# Mutating a minibinder against a Nitratidesulfovibrio rhodanese-like domain-containing protein

Target sequence: MVRSITPRELDDALCGEERMLLLDVRSRSERDLHPEAIPGSQWRDPANADTWLSSIPEGTSAVVYCAGGGEASRGIQSRLTARGVAARYLEGGLAAWQRQHGGEHGEQGGPAVRAGEGCTHAPLRGEPGGHIPAGG

Starting binder: SREEERLMRMIRGVVFTISIEKGMSEEEADEFLEYAWRNYRERLREKYAEHGPAAWDPIKPILEEIYREFLEAKRRQ

Folding the sequences together gives this model.
Amino acid sequence: MVRSITPRELDDALCGEERMLLLDVRSRSERDLHPEAIPGSQWRDPANADTWLSSIPEGTSAVVYCAGGGEASRGIQSRLTARGVAARYLEGGLAAWQRQHGGEHGEQGGPAVRAGEGCTHAPLRGEPGGHIPAGG
Amino acid sequence: SREEERLMRMIRGVVFTISIEKGMSEEEADEFLEYAWRNYRERLREKYAEHGPAAWDPIKPILEEIYREFLEAKRRQ
């Protein structure tokens, strides 16, 4: 079982609509200082991990991240794996993902500068096709 | 748009979480997602704009309510 995922691999999975939980396990104070998160992630307070870990069904796919990919996310990944969850931690955490994804940072919705979105999966852009690829 | 892409990624994440909680098939989850997007996109967008990256928490109850409406709409057919 691969225990980690790189930022590029995560971006590919999100673009391909992989069915997974994306868990932000930064502390409450880290979230307050840096509120930007990976889109589609849900915050799970690591101080309450004993409470919420049991709510994740066995066999579920999950990616866990913290600020830098250190002990917080790796520890929770191990605990999820011990419960039968297909869990991976994000290498380098939110910081690494933001550096790689943020290199394309630009509010492209407004300016029609580029047509080169890397993701053919944009949910309703291909609206009439009715083709929402489940895996990419 | 980039903002619309971020919104959809948020909505997909919430829908997947609800689908696990409710035991939806993949087909039902896809139908629910499309229903929510077609009928409630503006409400979801407004909530996302209000909260930004923190929108997951306020959006989830909204989508749970929409799911109940979706089920009722299907049952009437």

All structures and mutation effects described here were computed, not measured.

## Design 1: E5R

The binder with E5R was predicted to match the starting design, which remained the incumbent, or best design so far. On the binder's first helix, E5 had only grazed target C119. The pose shifted and R5 found no stable partner, so reversing this peripheral charge apparently mattered little.

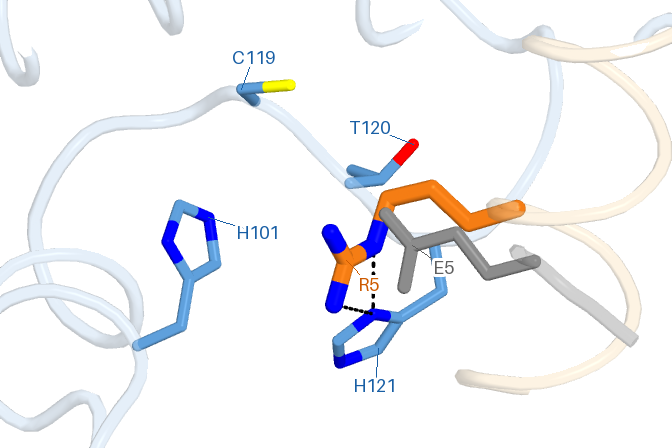
E5R near target H101, C119, T120 and H121, with the old side chain in gray, the new one in orange and target residues in blue. Only one of the repeated predictions is pictured each time, with dashes for its possible hydrogen bonds; the description keeps to bonds found in a majority of the models.

## Design 2: R12W and F16W

Following R12W and F16W, the binder was expected to bind far less tightly, and both were discarded. In the first helix, R12 had formed a salt bridge with target E17, while F16 lay against target R19, M20 and L21. The variant had no reliable pose. Lost charge pairing or crowding by two tryptophans could have been responsible.

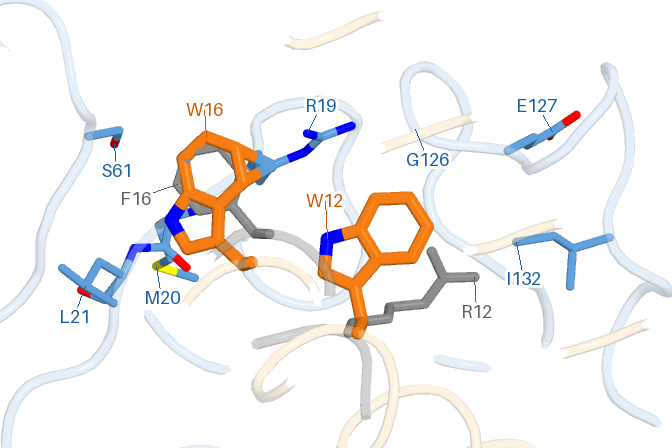
R12W and F16W with target residues including R19, M20 and L21.

## Design 3: E26Y

In the prediction, E26Y made binding worse, and it was dropped. E26, on the binder's second helix, had rested against target R19 and paired with its charge. Tyrosine could not form that salt bridge, but without a dependable pose it was unclear whether this caused the decline.

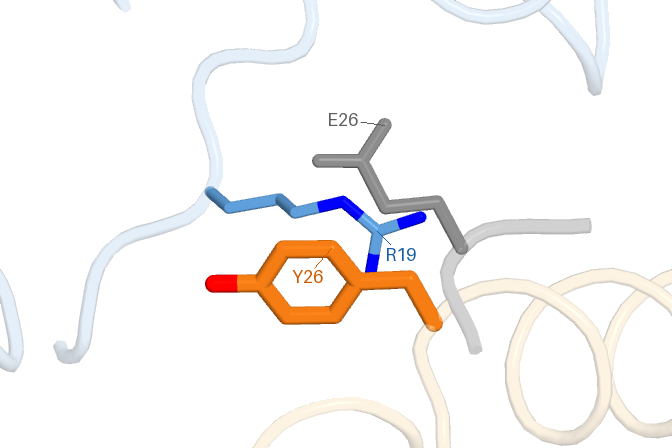
E26Y with target R19.

## Design 4: R12N and F16W

The binder with R12N and F16W was predicted to underperform the incumbent and was set aside. Neutral asparagine could not reproduce the salt bridge to target E17, and tryptophan again enlarged the ring that had met target R19, M20 and L21. No pose was trustworthy. The milder loss than in design 2 suggested that, alongside W16, asparagine was less disruptive than tryptophan at position 12.

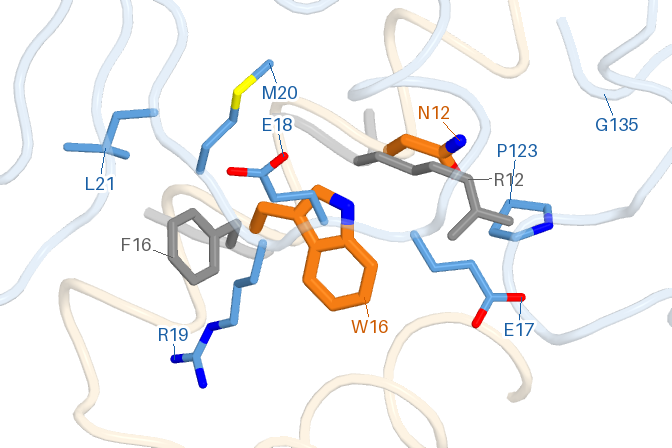
R12N and F16W with target residues including E17, R19, M20 and L21.

## Design 5: R12E and P53S

With R12E and P53S, the binder was expected to hold the target much more weakly, so neither was kept. Glutamate put a negative charge where R12 had paired with target E17. Serine replaced a rigid loop proline that had leaned on target E36 and A37. Repulsion and a looser loop were both plausible, but no convincing pose emerged.

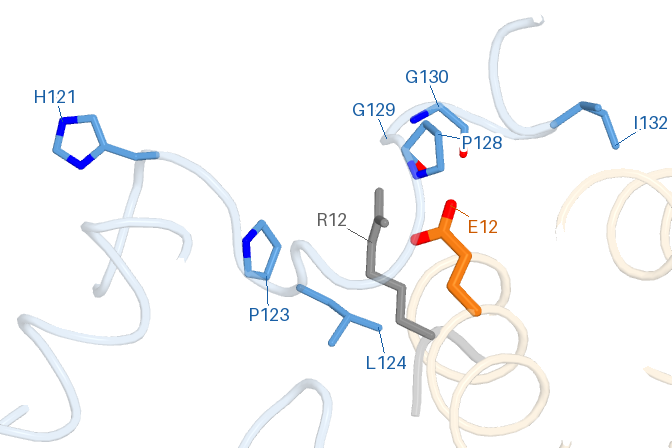
R12E with target residues including H121, P123 and L124.

## Design 6: V14A

V14A made predicted binding far better, and this design became the incumbent. V14, in the first helix, had no lasting target contact, and A14 only brushed target Q42. The pose shifted, however: binder G13 gained a backbone hydrogen bond to Q42, binder A54 settled against the same glutamine, and binder T17 met target L21.

Binder R9 lost its salt bridge to target D11, and binder W56 left target S41. The smaller side chain probably let the helix seat more favorably around Q42, outweighing those losses.

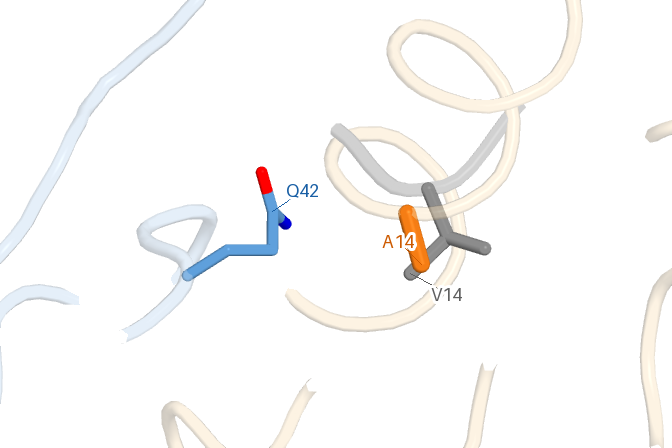
V14A with target Q42.

## Design 7: M10A

The binder with M10A was modelled as weaker than the incumbent, so methionine stayed. M10, in the first helix, had packed against target P39, whereas alanine barely reached target G40. The pose moved and binder R6 also lost P39. Methionine's nonpolar length seemed useful for covering the proline ring.

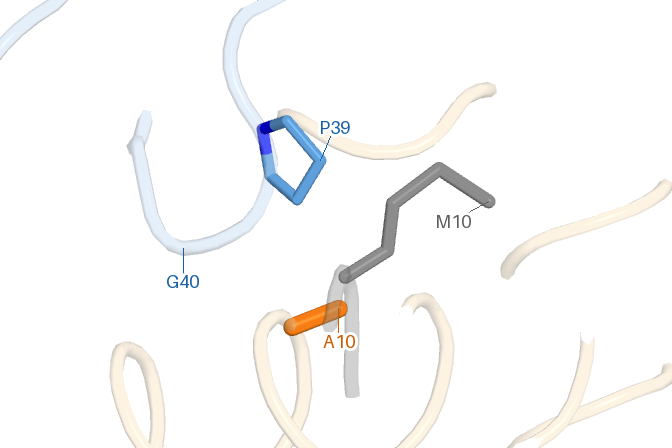
M10A with target P39 and G40.

## Design 8: R12H and E34H

Following R12H and E34H, the binder was expected to bind far less tightly, and the pair was rejected. Histidine, shorter than arginine and mostly neutral, was a poor substitute in the salt bridge to target E17. Second-helix E34 had only skimmed target P133. That made position 12 the likelier cause, though no reliable pose supported the inference.

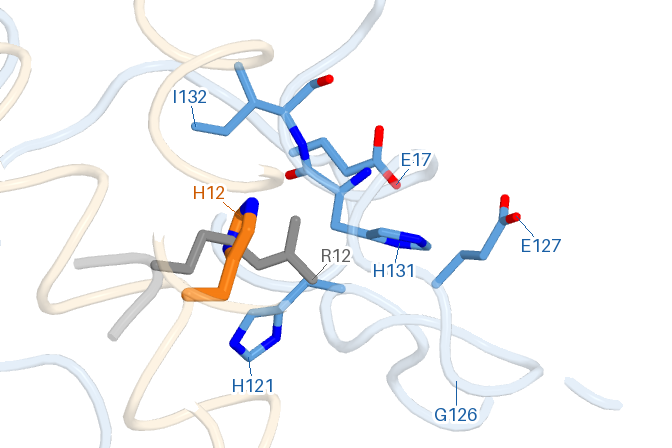
R12H with target residues including E17, H121 and E127.

## Design 9: R12I and E26A

R12I and E26A together made computed binding far worse and were not retained. The nonpolar replacements removed the binder charges that had paired with target E17 and R19, respectively. The pose became uncertain, and the two effects could not be separated.

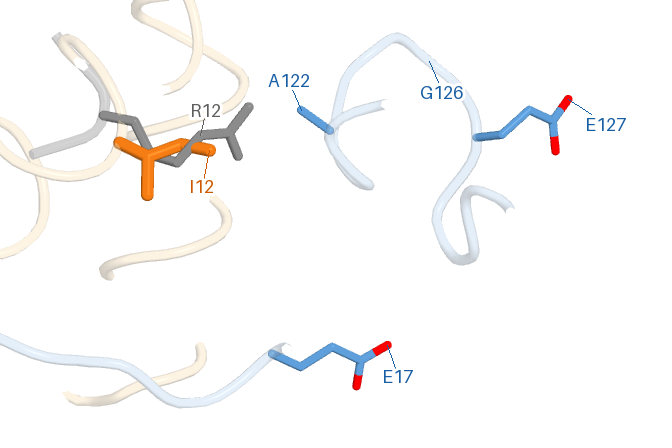
R12I with target E17, A122, G126 and E127.

## Design 10: E27Q and E34R

The binder with E27Q and E34R was predicted to match the incumbent, which stayed in place. Both positions lay on the second helix. Neither E27 nor Q27 held a steady contact, and position 34 traded a glancing touch on target P133 for one on H131. The pose shifted and binder P53 picked up target E36, to no evident benefit.

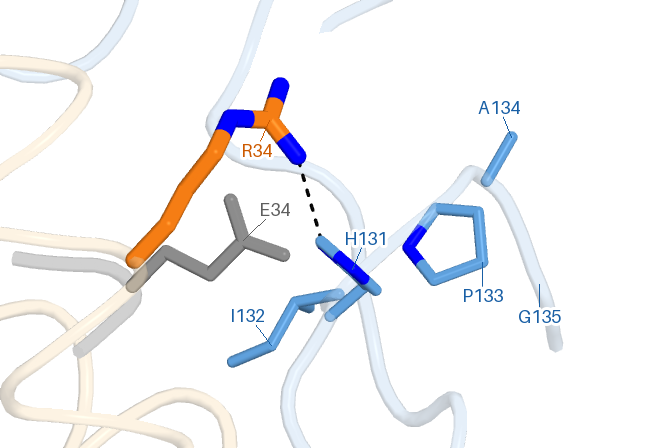
E34R with target residues H131 through G135.

## Design 11: A54K

After A54K, the binder was expected to bind far less tightly, so alanine was retained. In the binder's loop, A54 had nestled against target Q42 and made a backbone-to-backbone hydrogen bond with target W43. The variant had no credible pose. Such a close approach probably left little room for a long side chain.

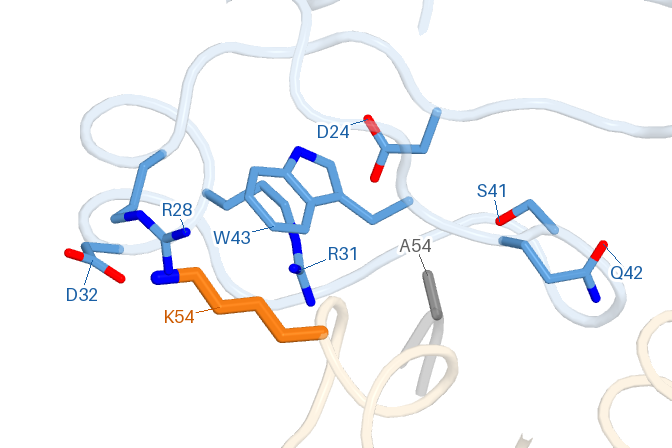
A54K laid onto the earlier design's pose, with target residues including R31, Q42 and W43.

## Design 12: I20L and E26D

I20L and E26D improved predicted binding, and both entered the incumbent. In the previous incumbent, first-helix I20 had contacted only target L21, while leucine also reached target P57. The shorter D26 preserved both the packing and the salt bridge with target R19. Leucine's different branching may have suited the nonpolar patch, but neither mutation was tested alone.

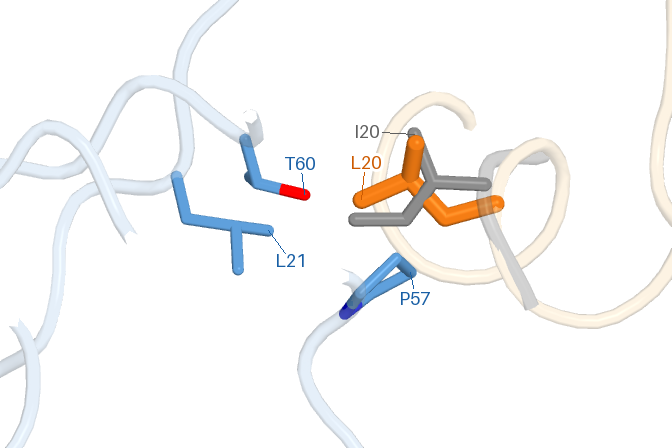
I20L with target L21, P57 and T60.

## Design 13: A29G and H51L

The binder with A29G and H51L was predicted to fall far short of the incumbent and was discarded. On the second helix, position 29 still grazed target R19, while L51 lost histidine's slight contact with target R31. As the pose shifted, binder R9 left target P39, and binder A54 lost both Q42 and its hydrogen bond to W43 on the target. Glycine may have loosened the helix, or leucine may have disturbed the nearby loop.

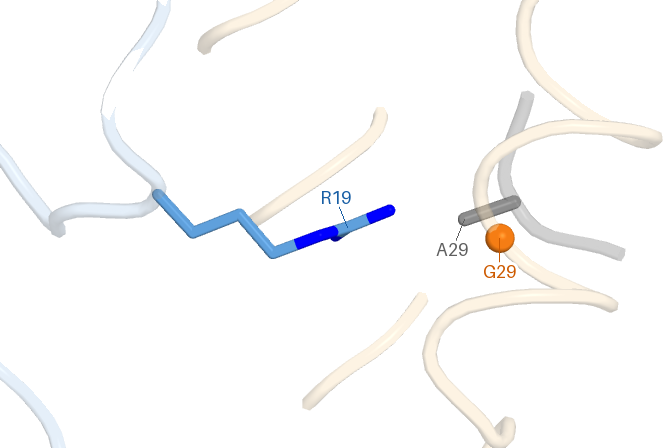
A29G with target R19.

## Design 14: E5R and R6D

Following E5R and R6D, the binder was expected to bind more tightly, and it became the incumbent. E5 had skimmed target G118, whereas R5 lightly touched target R114, E117 and G118. D6 kept the contact that R6 had made with target P39, and binder R9 gained packing against target L14.

Rearranging the charges may have settled the start of the helix, though no new salt bridge appeared. E5R alone had been neutral, but in a different background, so R6D could not take sole credit.

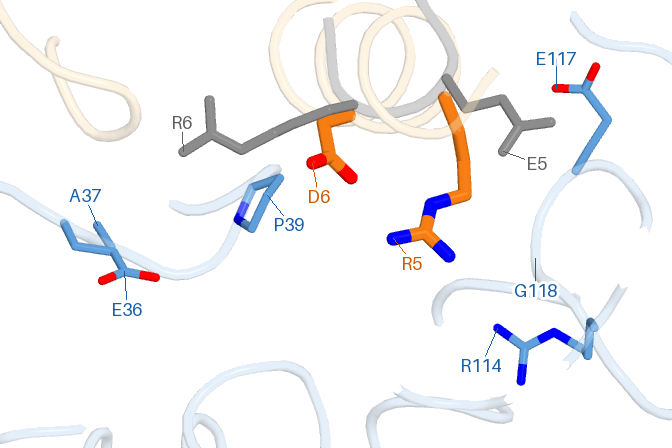
E5R and R6D with target residues including P39, R114, E117 and G118.

## Design 15: A54L

A54L made modelled binding far worse and was dropped. Leucine lay against target P35 in a shifted pose, giving up alanine's contacts with target Q42 and W43. Binder T17 lost its hydrogen bond to Q42, while binder L20 and P53 left target P57 and A37, respectively. Since both lysine and leucine fared badly here, size seemed a likelier problem than charge.

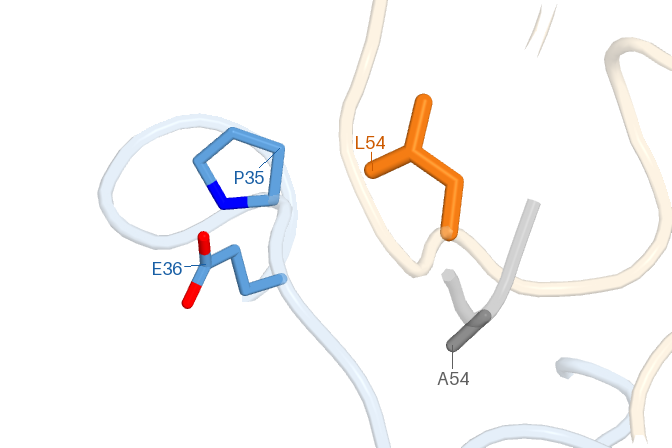
A54L with target P35 and E36, the old binder laid onto the new pose.

## Design 16: D26W

The binder with D26W was predicted to match the incumbent, so D26 stayed. Tryptophan still packed against target R19 but lost the salt bridge. An aromatic face against arginine may have compensated, and binder D30 still offered a negative charge. The contacts did not explain why tyrosine had fared worse here in the starting background.

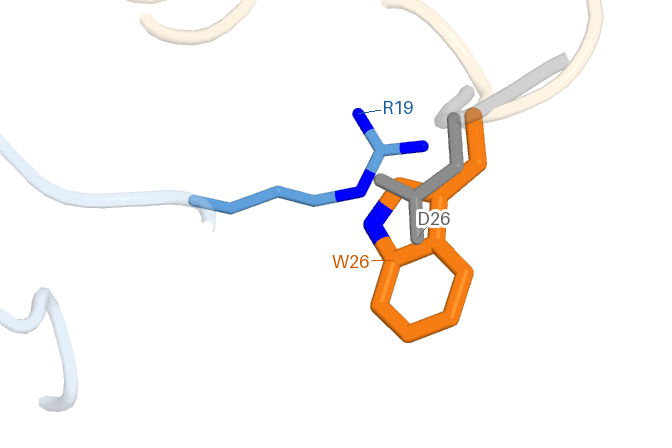
D26W with target R19.

## The final binder and what the target wants

The best binder was design 14, carrying E5R, R6D, V14A, I20L and E26D. It was predicted to bind far better than the start, with a confidently modelled interface.

Final sequence: SREERDLMRMIRGAVFTISLEKGMSDEEADEFLEYAWRNYRERLREKYAEHGPAAWDPIKPILEEIYREFLEAKRRQ

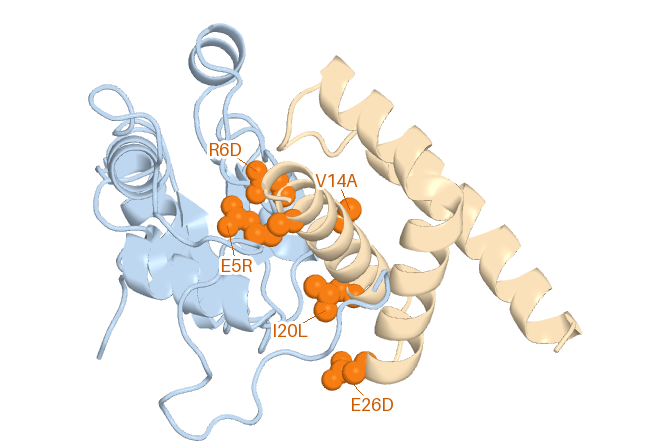
The final complex, with the target in pale blue, the binder in pale orange and side chains that differ from the start as orange spheres.

The predictions favored a close fit around target Q42 and W43. Binder G13 and T17 hydrogen-bonded to Q42, A54 met the backbone of W43, and P53 and W56 flanked it against target A37 and R44. Alanine was preferred at binder positions 14 and 54, and bulk at 54 was costly.

Elsewhere they favored nonpolar coverage: binder M10 on target P39, supported by D6 and R9; aromatic F16 across target R19, M20 and L21; and L20 on target L21 and P57. Shortening M10 to alanine was unfavorable, as were both designs containing F16W.

Charge pairing completed the modelled interface, with binder R12 facing target E17 and binder D26 and D30 facing target R19. Every design replacing R12 lost ground, although each carried a second mutation, while position 26 tolerated tryptophan in the final background. The predictions argued for keeping R12 and avoiding changes that pull the binder's loop off Q42 and W43, as A54L and the A29G and H51L pair did.